The target is an HTH araC/xylS-type domain-containing protein from Prevotella.

Target sequence: MLLEIQFQYLFDYRMRLAVLYLLDSDMAINDIGIKLGYDYQSHFCTAFKRKYGVSPIEYRAMQHAQDAKHEDV

Starting minibinder: SEEEVLNILFYLADILIEGKMQDTLTEDILDRIESIARRLKRSSGISPEVKEYIDLILSVVDRLRRRVRREERRQQ

Co-folded model of the target and the binder:
């Protein structure tokens, strides 16, 4: 029970951190994966897409498009 | 405890992530998140990794606050 909670927290924790890094900075996708403990970028991207439905690159592009819409105002 | 701190940070991050996606963040919400995060950062016994998480939340709050203030001024 405690071990299962720790595994769920770690995965959810890493995915939340991934989103925060994507929102906060221009950090490269590979560097985000490394910082979160993924040995391979493909494993990070697969885990992220599994959680959020889009790749980290796609997510960042969607957020930049949203921010660009606000530039005229 | 550190586990309790992480649970609170979980909820703060969820508010930021969902609020950004739904475009529902306000300056009041961001101020509340900042206050809680800064109080948690002052806790003793939390790991450097947890402190880094708190700092990341604070950095995201600062970035989003500028956007929210711009939107609120335009509606005045």
């Amino acid at each position: 029970m405690l071990l299962e909670i720790q595994f769920q927290y770690l995965f959810d924790y890493r995915m939340r951190l991934a989103v925060l890094y994507l929102l906060d900075s221009d950090m490269a996708i590979n560097d985000i994966g490394i910082k979160l403990g993924y040995d391979y970028q493909s494993h990070f991207c697969t885990a992220f897409k599994r959680k959020y439905g889009v790749s980290p690159i796609e997510y960042r592009a969607m957020q930049h498009a949203q921010d660009a819409k606000h530039e005229d105002v | 405890s550190e586990e309790e701190v992480l649970n609170i940070l979980f909820y703060l991050a969820d508010i930021l992530i969902e609020g950004k996606m739904q475009d529902t963040l306000t300056e009041d919400i961001l101020d509340r998140i900042e206050s809680i995060a800064r109080r948690l950062k002052r806790s003793s016994g939390i790991s450097p990794e947890v402190k880094e998480y708190i700092d990341l939340i604070l950095s995201v709050v600062d970035r989003l606050r500028r956007r929210v203030r711009r939107e609120e001024r335009r509606q005045q």

All structures here are computed, and every gain, loss or neutral effect is an estimate rather than a measurement.

## Round 1

L6M + E52F has a neutral predicted effect. On the binder's first helix, L6 only grazes target Y13, whereas methionine lies against target Y9, L10 and Y13. On the third helix, phenylalanine gives up the salt bridge from E52 to target K35. The pose shifts, adding some packing but costing binder K20 its polar bonds. Gains and losses may cancel, and the starting design remains the reference.

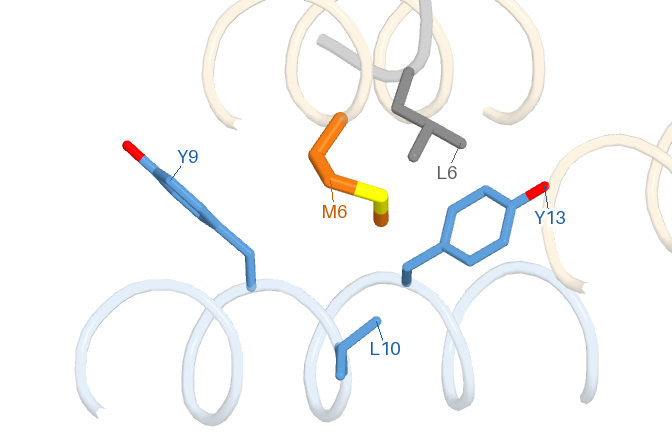
L6M beside target Y9, L10 and Y13, with the old side chain gray, the new one orange and target residues blue. Only one of the repeated predictions is pictured each time, with dashes for its possible hydrogen bonds; some don't hold up in repeat predictions, and the text doesn't count them.

## Round 2

For K20Y + Y53E, the predicted effect is negative. In the reference, K20 rests on target L23, hydrogen-bonds to Q63 and pairs with D67, while binder Y53 covers target Y13, L17 and L20. The variant cannot be placed reliably. Losing the lysine's charge could be responsible, as could putting a carboxylate on a hydrophobic patch.

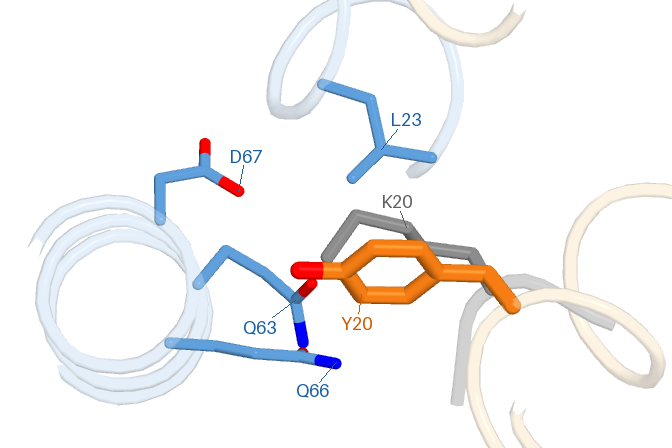
K20Y overlaid on the earlier pose, with target L23, Q63, Q66 and D67.

## Round 3

N7L + E49L leaves the prediction about level. Leucine 7 exchanges a hydrogen bond to target Y9 for nonpolar contact with the same residue, which binder L6 now also meets. Position 49 goes from brushing target Y13 to having no lasting partner. The added hydrophobicity brings no net benefit and is not kept.

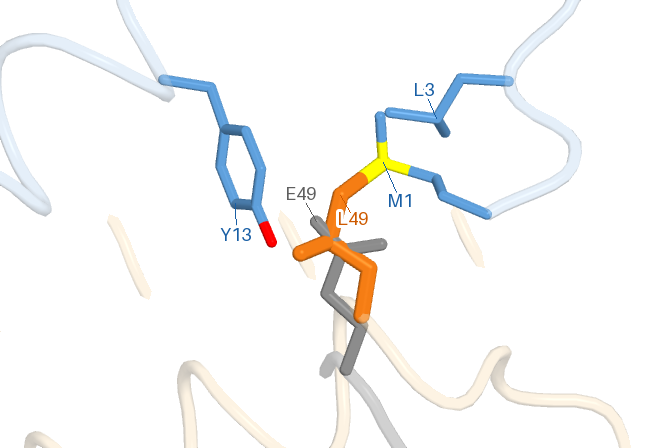
E49L near target M1, L3 and Y13.

## Round 4

The predicted effect of L6Y + D14S is negative, and the variant's placement is uncertain. Serine cannot reproduce the salt bridge between binder D14 and target R16, a plausible cause. However, tyrosine also adds bulk where L6 only skimmed target Y13, so the two effects cannot be separated.

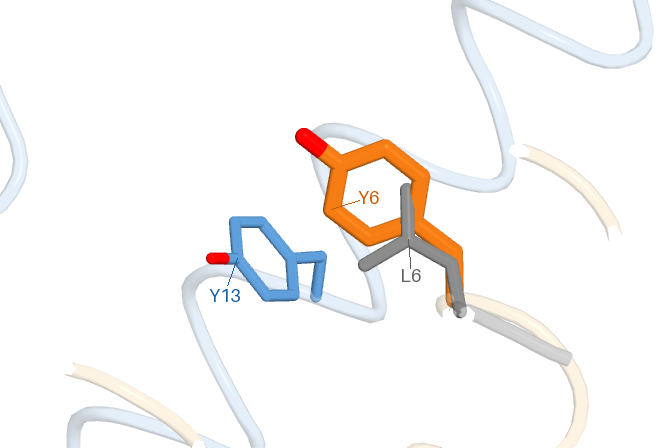
L6Y superimposed on the earlier pose, next to target Y13.

## Round 5

E3D makes no appreciable difference to the prediction. Near the start of the first helix, the shorter acid loses a marginal contact with target Y9, while far away binder R74 settles against target H70. Position 3 appears peripheral, and the reference stands.

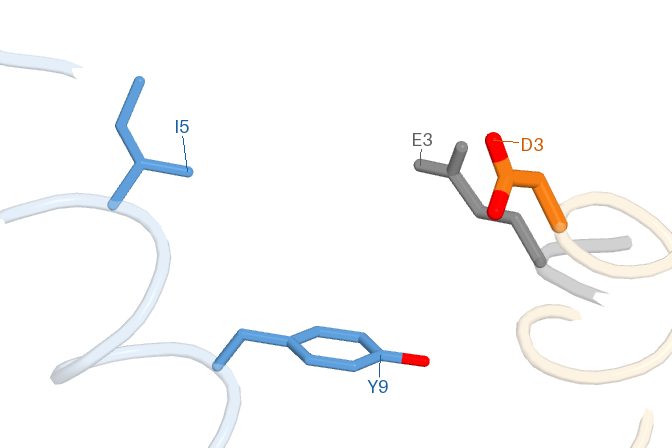
E3D with target I5 and Y9.

## Round 6

K20R + L56F + R63K has a negative predicted effect. Binder L56 normally fits against target L20, Y21 and D24, and binder R63 hydrogen-bonds to the backbone of D24. No dependable pose emerges for the variant. All three substitutions conserve charge or hydrophobicity, which suggests that shape or hydrogen-bond geometry matters at one or more of these sites.

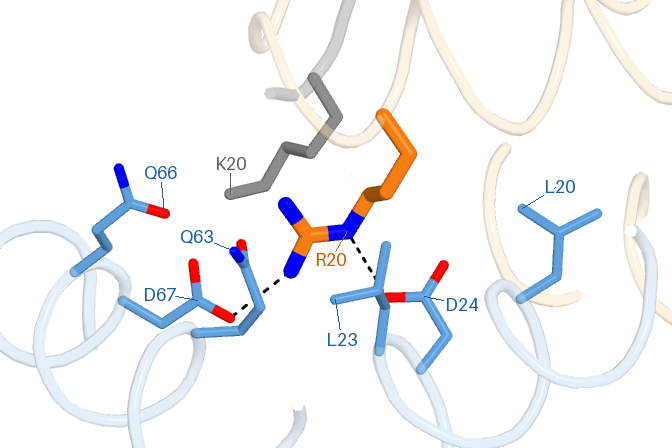
K20R amid target L20, L23, D24, Q63, Q66 and D67.

## Round 7

With N7Y + R70Y, the predicted effect is neutral. Position 7 loses its hydrogen bond to target Y9. Position 70, previously without a steady partner, now lays a ring against target H70 and E71 and hydrogen-bonds to the backbone of D72. Contacts with the target's tail may be worth little, or may just offset the loss. Neither tyrosine is retained.

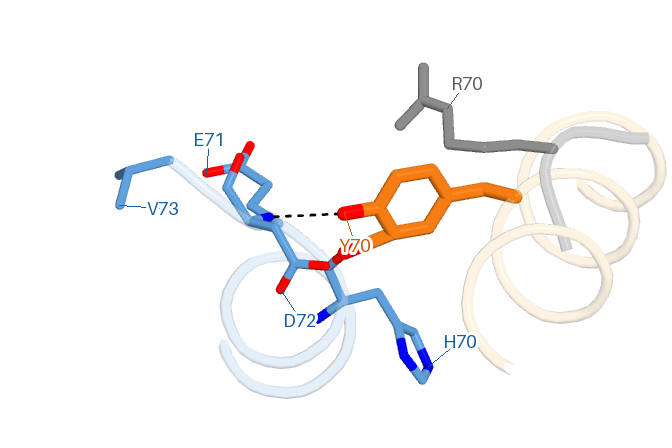
R70Y alongside target H70, E71, D72 and V73.

## Round 8

R70L alone is also predicted to be neutral. Neither arginine nor leucine keeps in contact with the target from this spot late in the third helix, so its charge seems dispensable. The reference is unchanged.

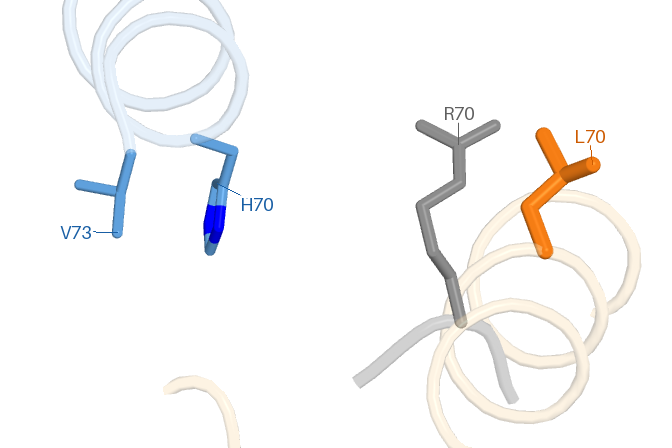
R70L near target H70 and V73.

## Round 9

E52Q + R63V + R67H gives a negative predicted effect. Along the third helix, glutamine removes the charge that pairs with target K35, valine cannot make arginine's hydrogen bond to the target D24 backbone, and histidine shortens the side chain lying against target D67. The resulting pose is unreliable, and any of the three could contribute.

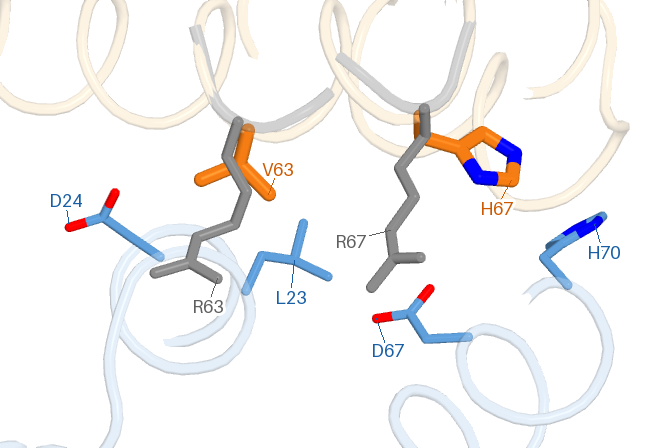
R63V and R67H mapped onto the earlier pose, with target L23, D24, D67 and H70.

## Round 10

The prediction for L6F + D14E + Y53R is negative, with no well-defined complex. Phenylalanine enlarges a marginal contact at position 6, and glutamate lengthens the acid that pairs with target R16. Arginine replaces the ring covering target Y13, L17 and L20. As in round 2, a charge on that patch is a suspect, although it is not tested alone.

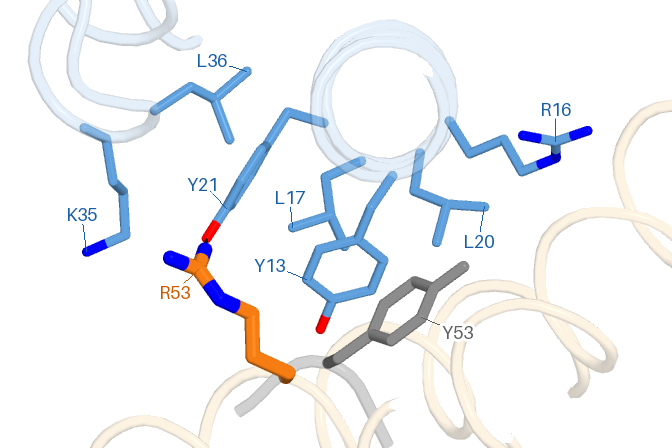
Y53R among target Y13, R16, L17, L20, Y21, K35 and L36.

## Round 11

S59R has a positive predicted effect. Serine, midway along the third helix, hydrogen-bonds to target D24. Arginine instead lies against that residue and forms a salt bridge with it. Because this is the only substitution, the gain belongs to it, probably through charge pairing and a broader contact. This variant becomes the reference.

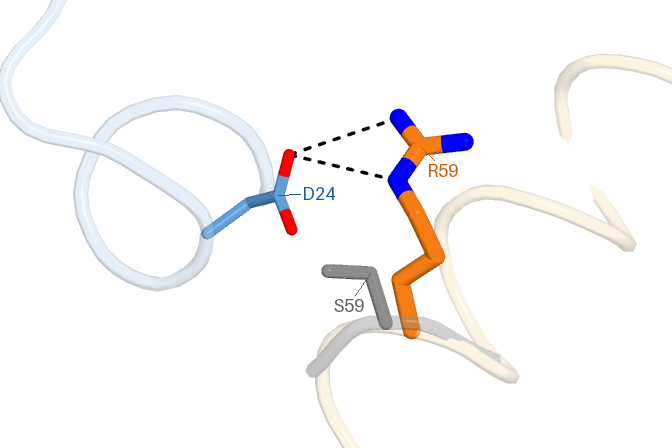
S59R with target D24.

## Round 12

For L6I + D23N + Y53R, the predicted effect is negative. In the current reference, L6 contacts target Y13, the binder's loop residue D23 hydrogen-bonds to target H70, and Y53 lies on target L17 and L20. The variant's position on the target is unresolved. The branched isoleucine or the neutralized loop may matter, but every charged replacement for Y53 so far has accompanied a loss.

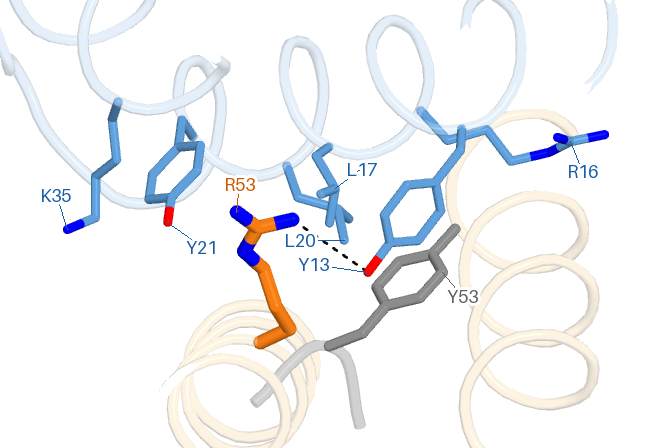
Y53R surrounded by target Y13, R16, L17, L20, Y21 and K35.

## Round 13

N7D + F10A produces a large positive predicted effect. In the reference, N7 has no steady partner and F10 spreads across target Y9, D12, Y13 and R16. Afterwards, D7 just reaches target Y9 and A10 meets only R16, while binder D23 gains a hydrogen bond to target Q66.

The reduced packing does not readily explain the gain. Removing the ring may let the helix seat more comfortably, or the new acid may complement the charge of target R16 from a distance. Neither substitution is isolated, and both enter the new reference.

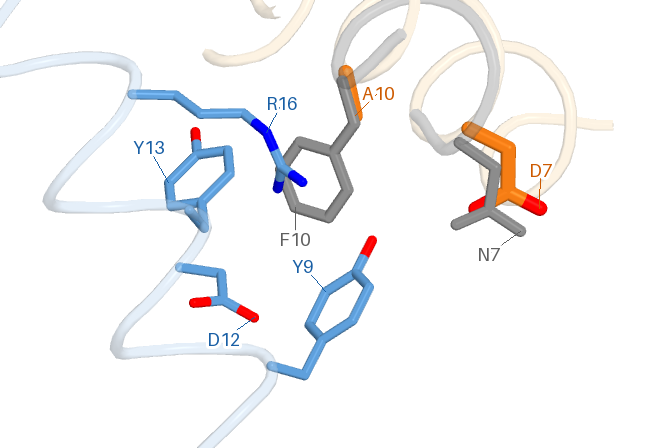
N7D and F10A facing target Y9, D12, Y13 and R16.

## Round 14

E52Q + L56Y + R74N has a strongly negative predicted effect, and no trustworthy pose is found. The substitutions remove the charge opposite target K35, put a larger ring where leucine fits target L20, Y21 and D24, and shorten the residue that hydrogen-bonds to the target H70 backbone. Crowding at position 56 would fit round 6 too, but both rounds involve other changes.

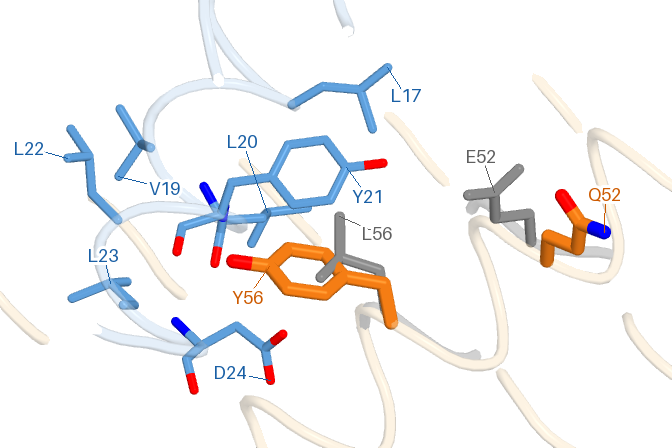
E52Q and L56Y placed on the earlier pose, with target L17 and V19 through D24.

## Round 15

The predicted effect of V60A + R63L is strongly negative. Binder V60 nestles against target L20, L23 and D24, while R63 rests on D24 and hydrogen-bonds to the L23 backbone. Alanine would fill less space, and leucine has no side-chain donor. The variant's arrangement is uncertain, and either loss could account for the decline.

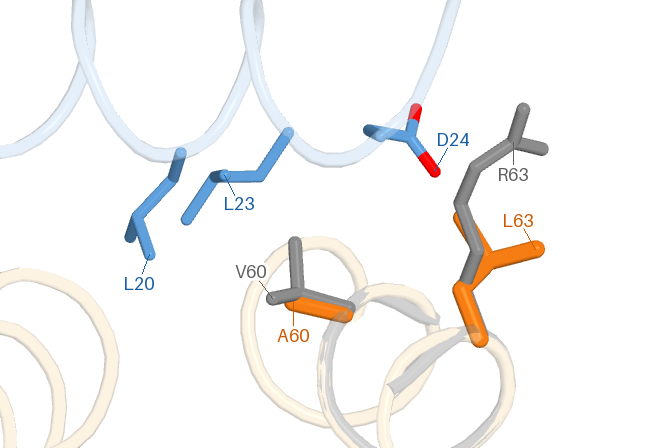
V60A and R63L overlaid on the earlier pose, with target L20, L23 and D24.

## Round 16

L56Q on its own gives a large negative predicted effect. A polar amide replaces the leucine that fits against target L20, Y21 and D24, and the complex is no longer modelled with confidence. Glutamine is roughly similar in size, so the likely problem is polarity on a mostly hydrophobic surface. Together with the aromatic variants, this suggests that the site prefers a compact aliphatic side chain.

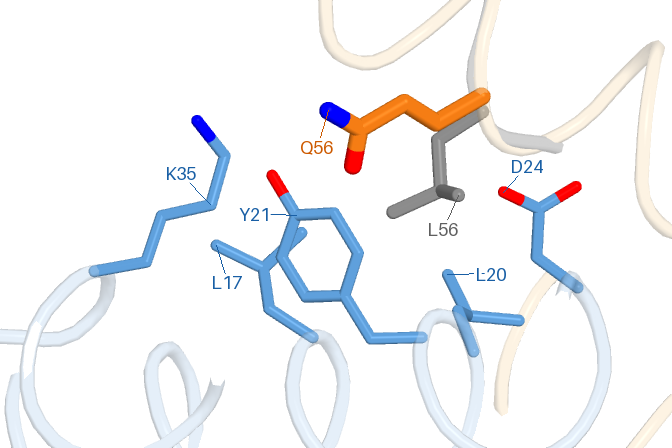
L56Q superimposed on the earlier pose, with target L17, L20, Y21, D24 and K35.

## Round 17

With E49P + R67Q + E71K, the predicted effect is positive. Position 49 has no steady target contact before or after, although proline might help define the start of the third helix. Glutamine 67 replaces a salt bridge to target D67 with a hydrogen bond, and lysine 71 rests on target H70 as glutamate did. Binder K20 loses its hydrogen bond to target Q63.

These contacts do not explain the gain. Removing two acids might suit the target's acidic tail, but no single substitution can be credited. All three are carried forward.

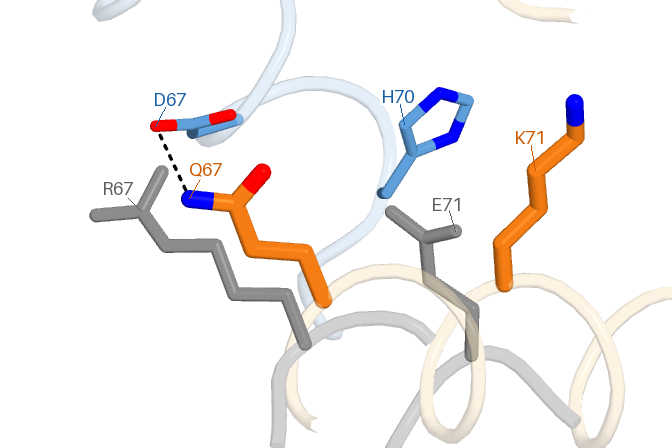
R67Q and E71K opposite target D67 and H70.

## What the target asks of a binder

The best design is the round 17 variant, which carries N7D + F10A + E49P + S59R + R67Q + E71K. It is predicted to be far better than the start, and its interface is modelled with confidence.

Final sequence: SEEEVLDILAYLADILIEGKMQDTLTEDILDRIESIARRLKRSSGISPPVKEYIDLILRVVDRLRRQVRRKERRQQ

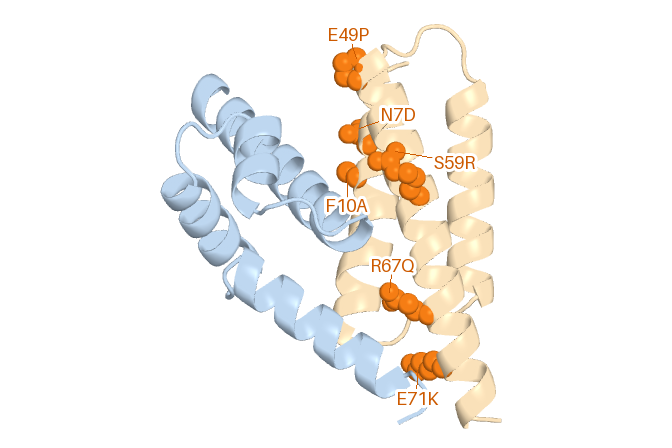
The final complex, with the target pale blue, the binder pale orange and side chains that differ from the start as orange spheres.

The predictions favor a hydrophobic center, with binder Y53, L56 and V60 covering target Y13, L17, L20, Y21 and L23. The evidence is clearest for leucine at 56, the only one of these tested alone. Binder I17 and M21, never varied, extend the packing to target V19, Y52 and Y59.

Around that center, the predictions favor matched polar groups. Arginine at 59 pairs with target D24, and binder R63 bonds to the backbone of target L23 and D24. Binder D14, K20 and E52 pair with target R16, D67 and K35, respectively, although their individual value is untested. Alanine at 10 together with aspartate at 7 is preferred on the first helix. Toward the target's tail, binder D23, Q67, K71 and R74 supply further contacts, while positions 3 and 70 appear tolerant.

The predictions argue against a polar residue at 56 and, less directly, against charge at 53, aromatic bulk at 56, shrinking V60 or replacing R63. Extra contacts at the edges do not by themselves earn a better prediction.